# Mutating a nanobody against a Bacillaceae DNA repair methyltransferase

The target is methylated-DNA--[protein]-cysteine S-methyltransferase from Bacillaceae, and the binder is a nanobody.

Target sequence: MSYTSNLETPLGNVQITATDQFITSILFGEMLPNNDNTITDLARTQLEAYFSGELTNFQLPLATNGTAFQQRVWEQVNQIPYGSSSFYSTVAEGAGNGRAVRAAASAVGRNTFAIVVPCHRVVGRNGIVTGYRWEPWRKNWLLEFEQQRSR

Starting nanobody: QVQLVESGGGLAQAGGSLRLSCAASGRTESLIIMAWFRQPPGKEREFVAAGWGGSPPTYYADSVKGRFTISRDNAKNTVYLQMNSLKPEDTAVYYCAAAEKYAVRDPNRYDYWGQGTQVTVSS

Numbering is sequential along each chain, without an antibody scheme. The target site comprises a strand-and-loop stretch from Leu7 to Asn13, the helical residues Glu48, Phe51, Ser52, Trp137 and Trp141, and Glu54 in a loop. The nanobody's CDR2 lies along target residues 8 to 12, while CDR3 faces target Glu8, Glu48 and Glu54.

All structures and binding effects here are computed, not measured. Each variant is compared with the current lead, initially the starting nanobody.

## Tyr59Phe

Tyr59 in CDR2 rests against target Glu8 and Thr9 and hydrogen-bonds to the Thr9 backbone. With Tyr59Phe present, the binder's hold is predicted to loosen sharply.

Phenylalanine keeps the packing but loses the hydrogen bond, and binder Trp52, Pro57 and Tyr102 also lose some packing. The hydroxyl probably helps seat the wider interface.

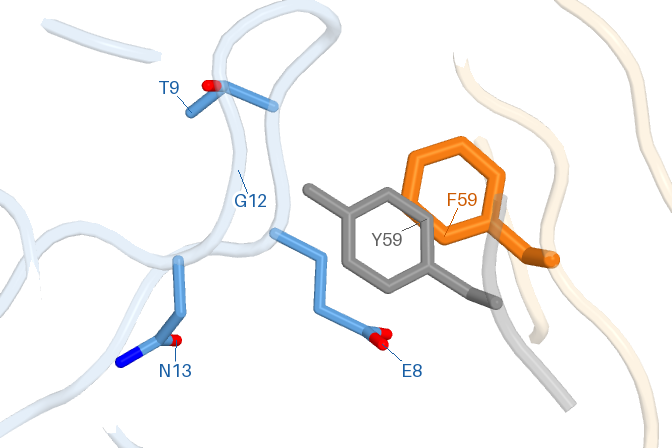
Tyr59Phe near target Glu8 and Thr9, with the old side chain gray, the new one orange and target residues blue. Here and below, any dashes link polar atoms that lie close in one sampled model; the text goes by what most predictions agree on, which may be fewer bonds.

## Tyr102Phe

Tyr102 in CDR3 touches target Leu7, Glu8 and Glu48. Its side chain hydrogen-bonds to the Glu8 backbone, and its own backbone to target Ser52. Under Tyr102Phe, the modelled interface becomes much weaker.

No reliable pose emerges. Since only the hydroxyl is removed, its bond is likely an important anchor.

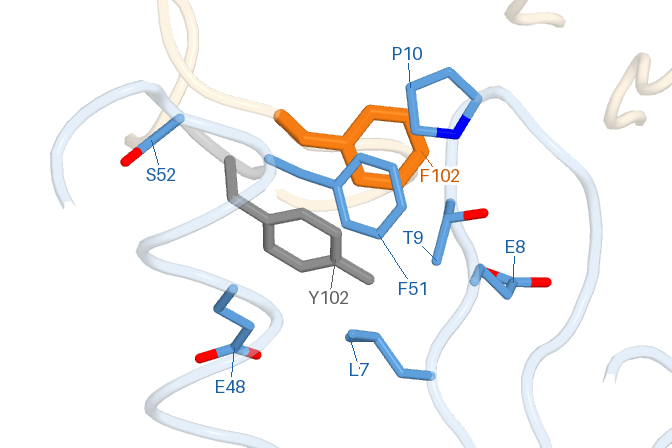
Tyr102Phe beside target Leu7, Glu8, Glu48 and Ser52.

## Tyr59Gln

Glutamine replaces the ring lying on target Glu8 and Thr9 with a flexible amide. For Tyr59Gln, we'd expect binding far weaker than the current lead's.

The nanobody cannot be placed confidently, suggesting that hydrogen-bonding ability is insufficient without tyrosine's reach and rigidity.

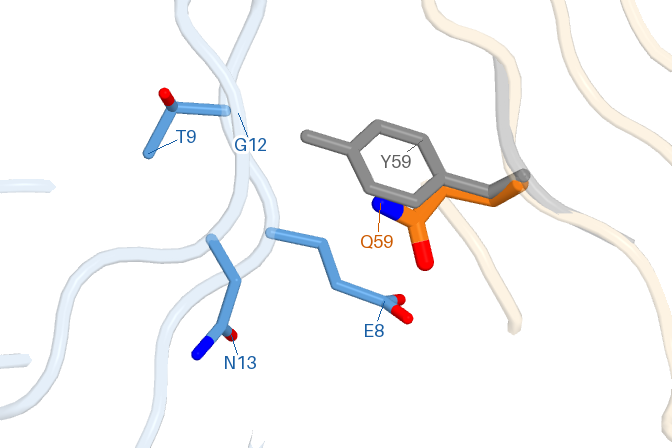
Tyr59Gln overlaid on the earlier pose, near target Glu8 and Thr9.

## Tyr59Asp

Aspartate puts a short, charged group where tyrosine meets the target's Thr9 backbone. Following Tyr59Asp, the nanobody is predicted to bind much less tightly.

Its pose is uncertain. Aspartate probably falls short of that backbone and may be repelled by target Glu8.

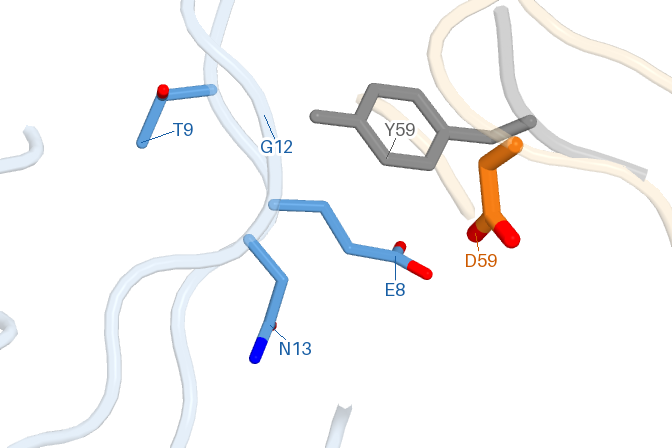
Tyr59Asp overlaid on the earlier pose, near target Glu8 and Thr9.

## Tyr102Lys

Lysine brings a positive charge to where tyrosine touches target Glu8 and Glu48. Provided Tyr102Lys is present, the computed hold loosens greatly.

There is no dependable pose to inspect, but complementary charge apparently cannot replace the ring and hydroxyl.

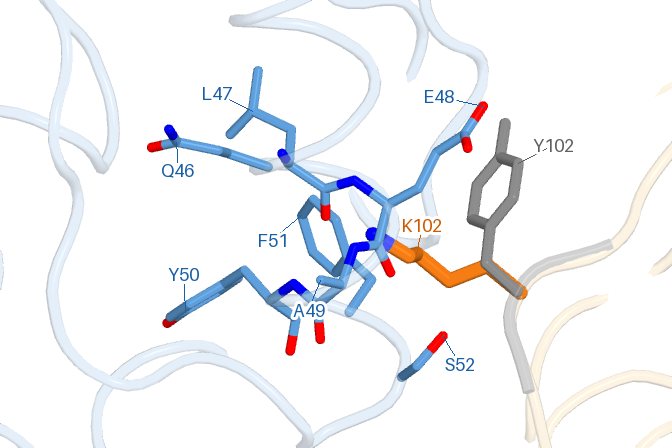
Tyr102Lys overlaid on the earlier pose, near target Glu48, Phe51 and Ser52.

## Tyr102Leu

Leucine substitutes a branched hydrocarbon for the ring beside target Leu7. Under Tyr102Leu, the predicted interface becomes far weaker.

Placement is again unresolved. Leucine lacks both the flat face and the polar tip, so hydrophobicity alone seems inadequate.

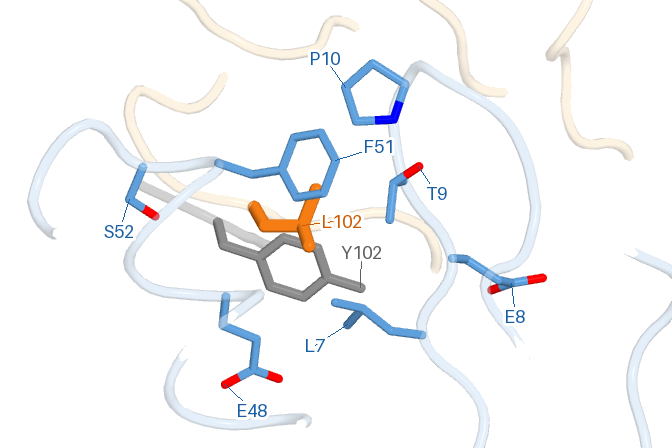
Tyr102Leu beside target Leu7, Glu8 and Glu48.

## Tyr102His

Histidine offers a polar aromatic ring where tyrosine bonds to the target's Glu8 backbone. For Tyr102His, we'd expect much weaker binding than the current lead's.

No trustworthy pose results; the shorter side chain may be unable to span the gap. The starting nanobody remains the lead.

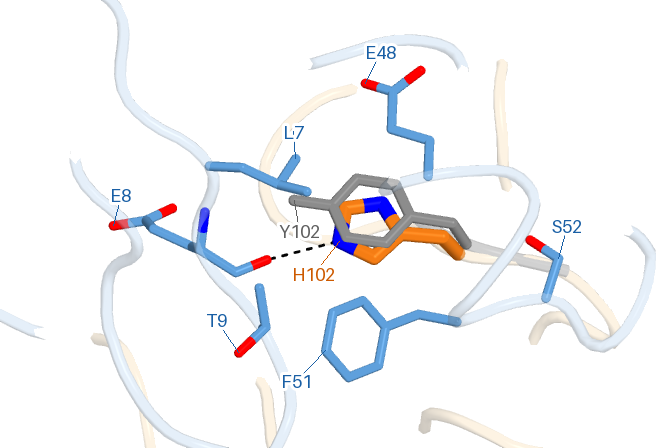
Tyr102His beside target Leu7, Glu8 and Glu48.

## Ile32Phe

Ile32 in CDR1 only grazes target Phe51, Ser52 and Arg149. Following Ile32Phe, the nanobody is predicted to bind more tightly, and this variant becomes the current lead.

Phe32 settles against target Pro10 and Phe51, probably filling spare space between the loop and helix. Binder Tyr59 gains a hydrogen bond to the target's Asn13 backbone while losing its packing against Thr9.

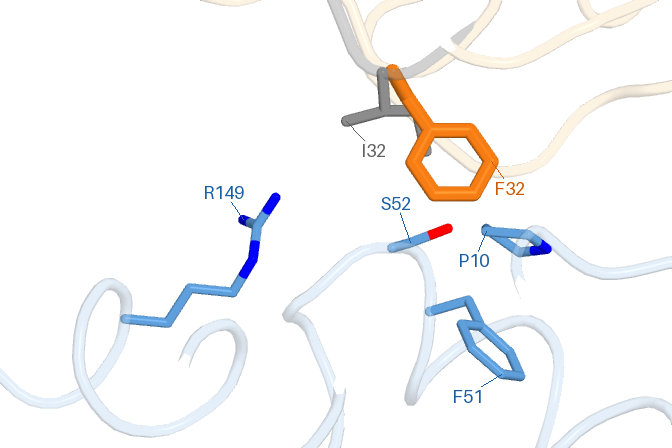
Ile32Phe among target Pro10, Phe51, Ser52 and Arg149.

## Pro57Ser

Pro57 in CDR2 lies against target Pro10 and Gly12. With Pro57Ser present, the modelled hold tightens, so the lead now carries Ile32Phe/Pro57Ser.

Serine still touches Pro10 and hydrogen-bonds to the backbones of both target residues. Binder Ser55 gains packing and a hydrogen bond with target Pro10, and binder Pro56 meets target Trp137. Removing proline may let CDR2 fit more closely. In this lead, binder Tyr59 again touches target Thr9.

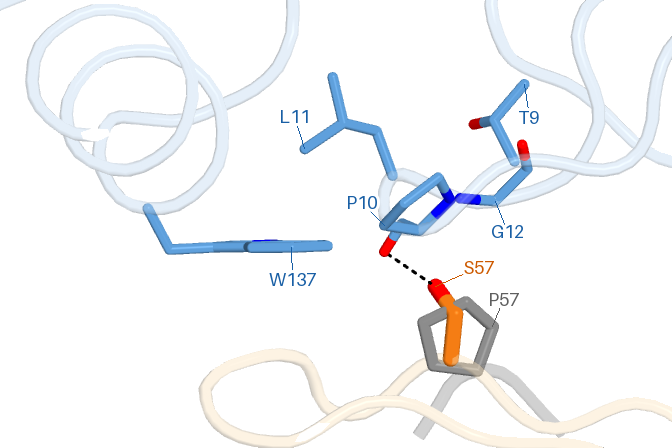
Pro57Ser near target Pro10, Gly12 and Trp137.

## Lys101Arg

Lys101 in CDR3 contacts target Ser52 and forms a salt bridge with target Glu54. Under Lys101Arg, the predicted interface is about as strong as before, and the lead keeps lysine.

Arginine makes the same contacts, suggesting that either positive side chain serves.

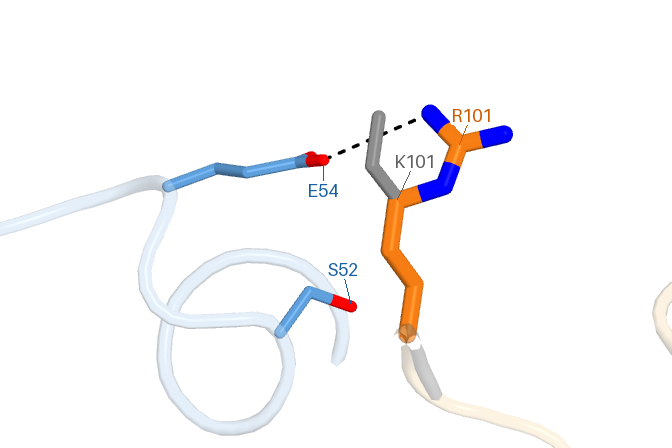
Lys101Arg beside target Ser52 and Glu54.

## Arg105Asn

Arg105 in CDR3 lies against target Glu8 and forms a salt bridge with it. For Arg105Asn, we'd expect binding far weaker than the current lead's.

Short, neutral asparagine finds no lasting target contact, and binder Tyr59 loses its packing against target Thr9. Losing both charge and reach is the likely cause.

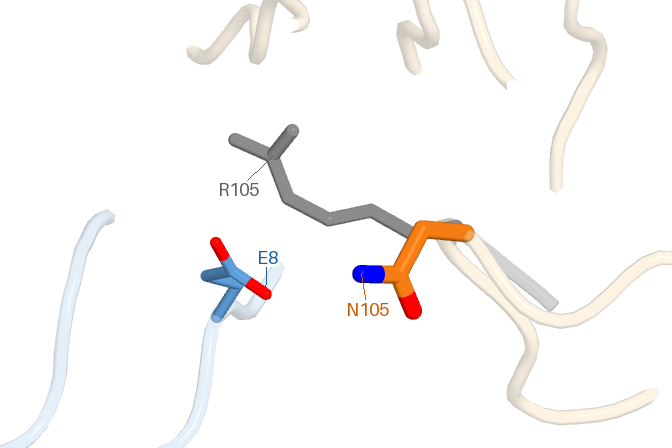
Arg105Asn beside target Glu8.

## Pro56Trp

Pro56 in CDR2 touches target Trp137, and tryptophan puts a large aromatic surface there. Following Pro56Trp, the nanobody is predicted to bind much less tightly.

Without a reliable pose, the cause is uncertain. The indole may be too bulky, or proline may maintain the loop's shape.

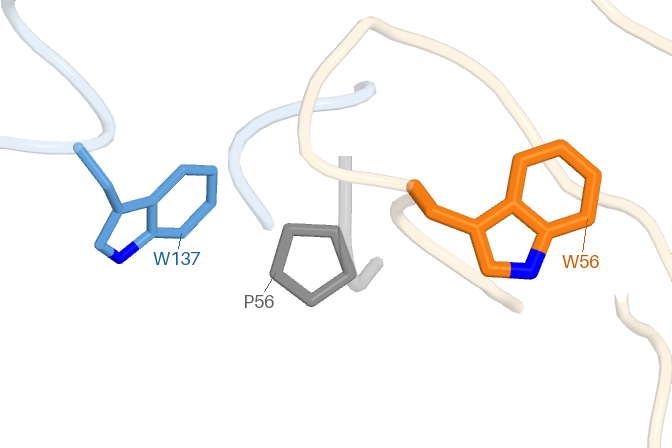
Pro56Trp overlaid on the earlier pose, beside target Trp137.

## Arg109Gly

Arg109 in CDR3 forms a salt bridge with target Glu48. Provided Arg109Gly is present, the binder's hold is expected to loosen.

Glycine makes no persistent target contact. The missing charge pair probably explains the decline, though added loop flexibility could contribute.

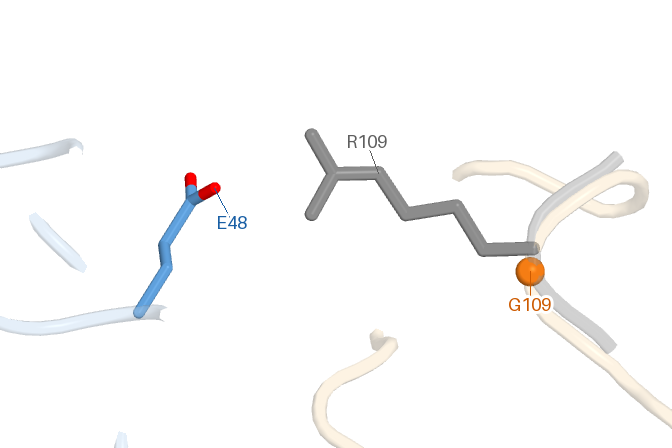
Arg109Gly beside target Glu48.

## Ser57Val

Binder Ser57 hydrogen-bonds to the backbones of target Pro10 and Gly12. Under Ser57Val, the modelled interface becomes neither clearly stronger nor weaker, and the lead keeps serine.

Valine gives up those bonds but nestles against target Pro10, Leu11, Gly12 and Trp137, while binder Tyr59 loses its packing against target Thr9. Broader packing seems to offset the losses.

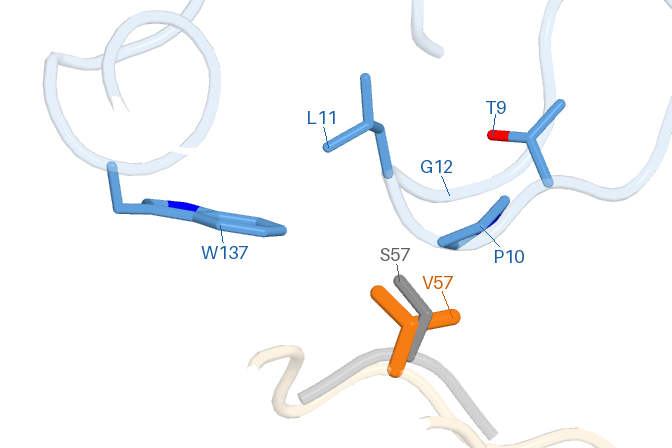
Ser57Val near target Pro10, Leu11, Gly12 and Trp137.

## Arg105Lys

Lysine retains the charge of binder Arg105, which both pairs with and rests against target Glu8. For Arg105Lys, we'd expect much weaker binding than the current lead's.

The salt bridge survives, but the packing against Glu8 disappears, as does that of binder Tyr59 against target Thr9. Together with Arg105Asn, this suggests that arginine's broad, flat guanidinium group matters beyond its charge.

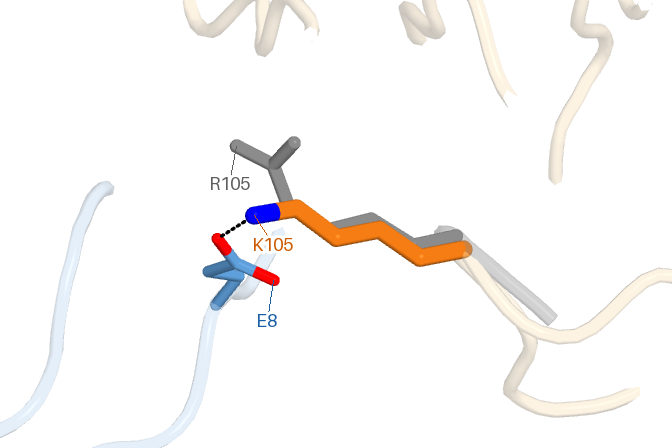
Arg105Lys beside target Glu8.

## Val104Thr

Val104 in CDR3 touches target Glu8, and threonine swaps one methyl for a hydroxyl. Following Val104Thr, the nanobody is predicted to bind less tightly, so valine stays.

Threonine keeps that contact, although binder Tyr59 loses its packing against target Thr9. Ser57Val tolerates the same loss, so the contacts do not fully explain this result.

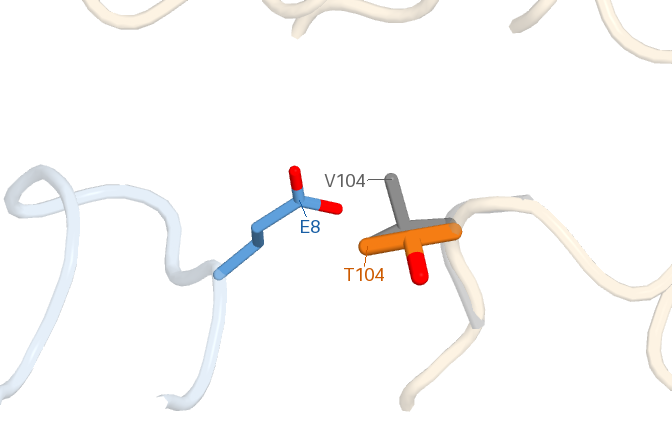
Val104Thr beside target Glu8.

## The final lead: Ile32Phe/Pro57Ser

The best design overall carries Ile32Phe/Pro57Ser. It has a confidently modelled interface and is predicted to bind far better than the starting nanobody.

Final sequence: QVQLVESGGGLAQAGGSLRLSCAASGRTESLFIMAWFRQPPGKEREFVAAGWGGSPSTYYADSVKGRFTISRDNAKNTVYLQMNSLKPEDTAVYYCAAAEKYAVRDPNRYDYWGQGTQVTVSS

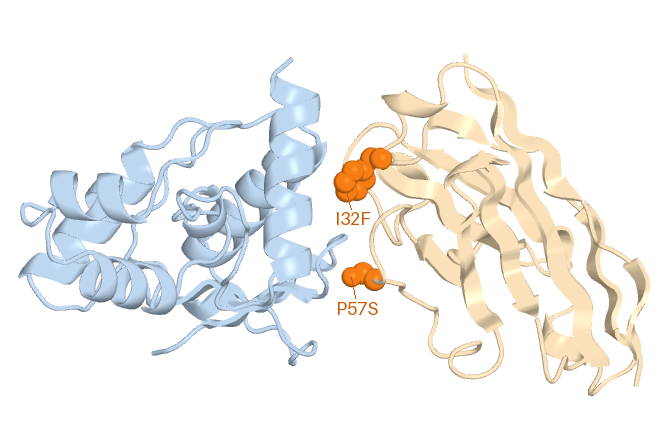
The final complex, with the target pale blue, the binder pale orange and the Ile32Phe/Pro57Ser side chains as orange spheres.

## What this target wants from a binder

The predictions favor tyrosine at binder positions 59 and 102, where a ring supplies packing and a hydroxyl reaches the target backbone. Around target Pro10, they favor Phe32 bridging to target Phe51, and a small residue at binder position 57, either serine for hydrogen bonds or valine for packing. Binder Pro56 adds contact with target Trp137. Binder Trp52 and Ser55 also touch the site, but their preferences are untested.

Facing the target's glutamates, the predictions favor lysine or arginine at 101 for Glu54, arginine at 109 for Glu48, and arginine at 105 with nonpolar valine at 104 for Glu8.

They argue against replacing either tyrosine, putting tryptophan at 56, adding polarity at 104 or removing the side chain at 109. Even conservative swaps deserve caution: lysine and arginine appear interchangeable at 101, but not at 105.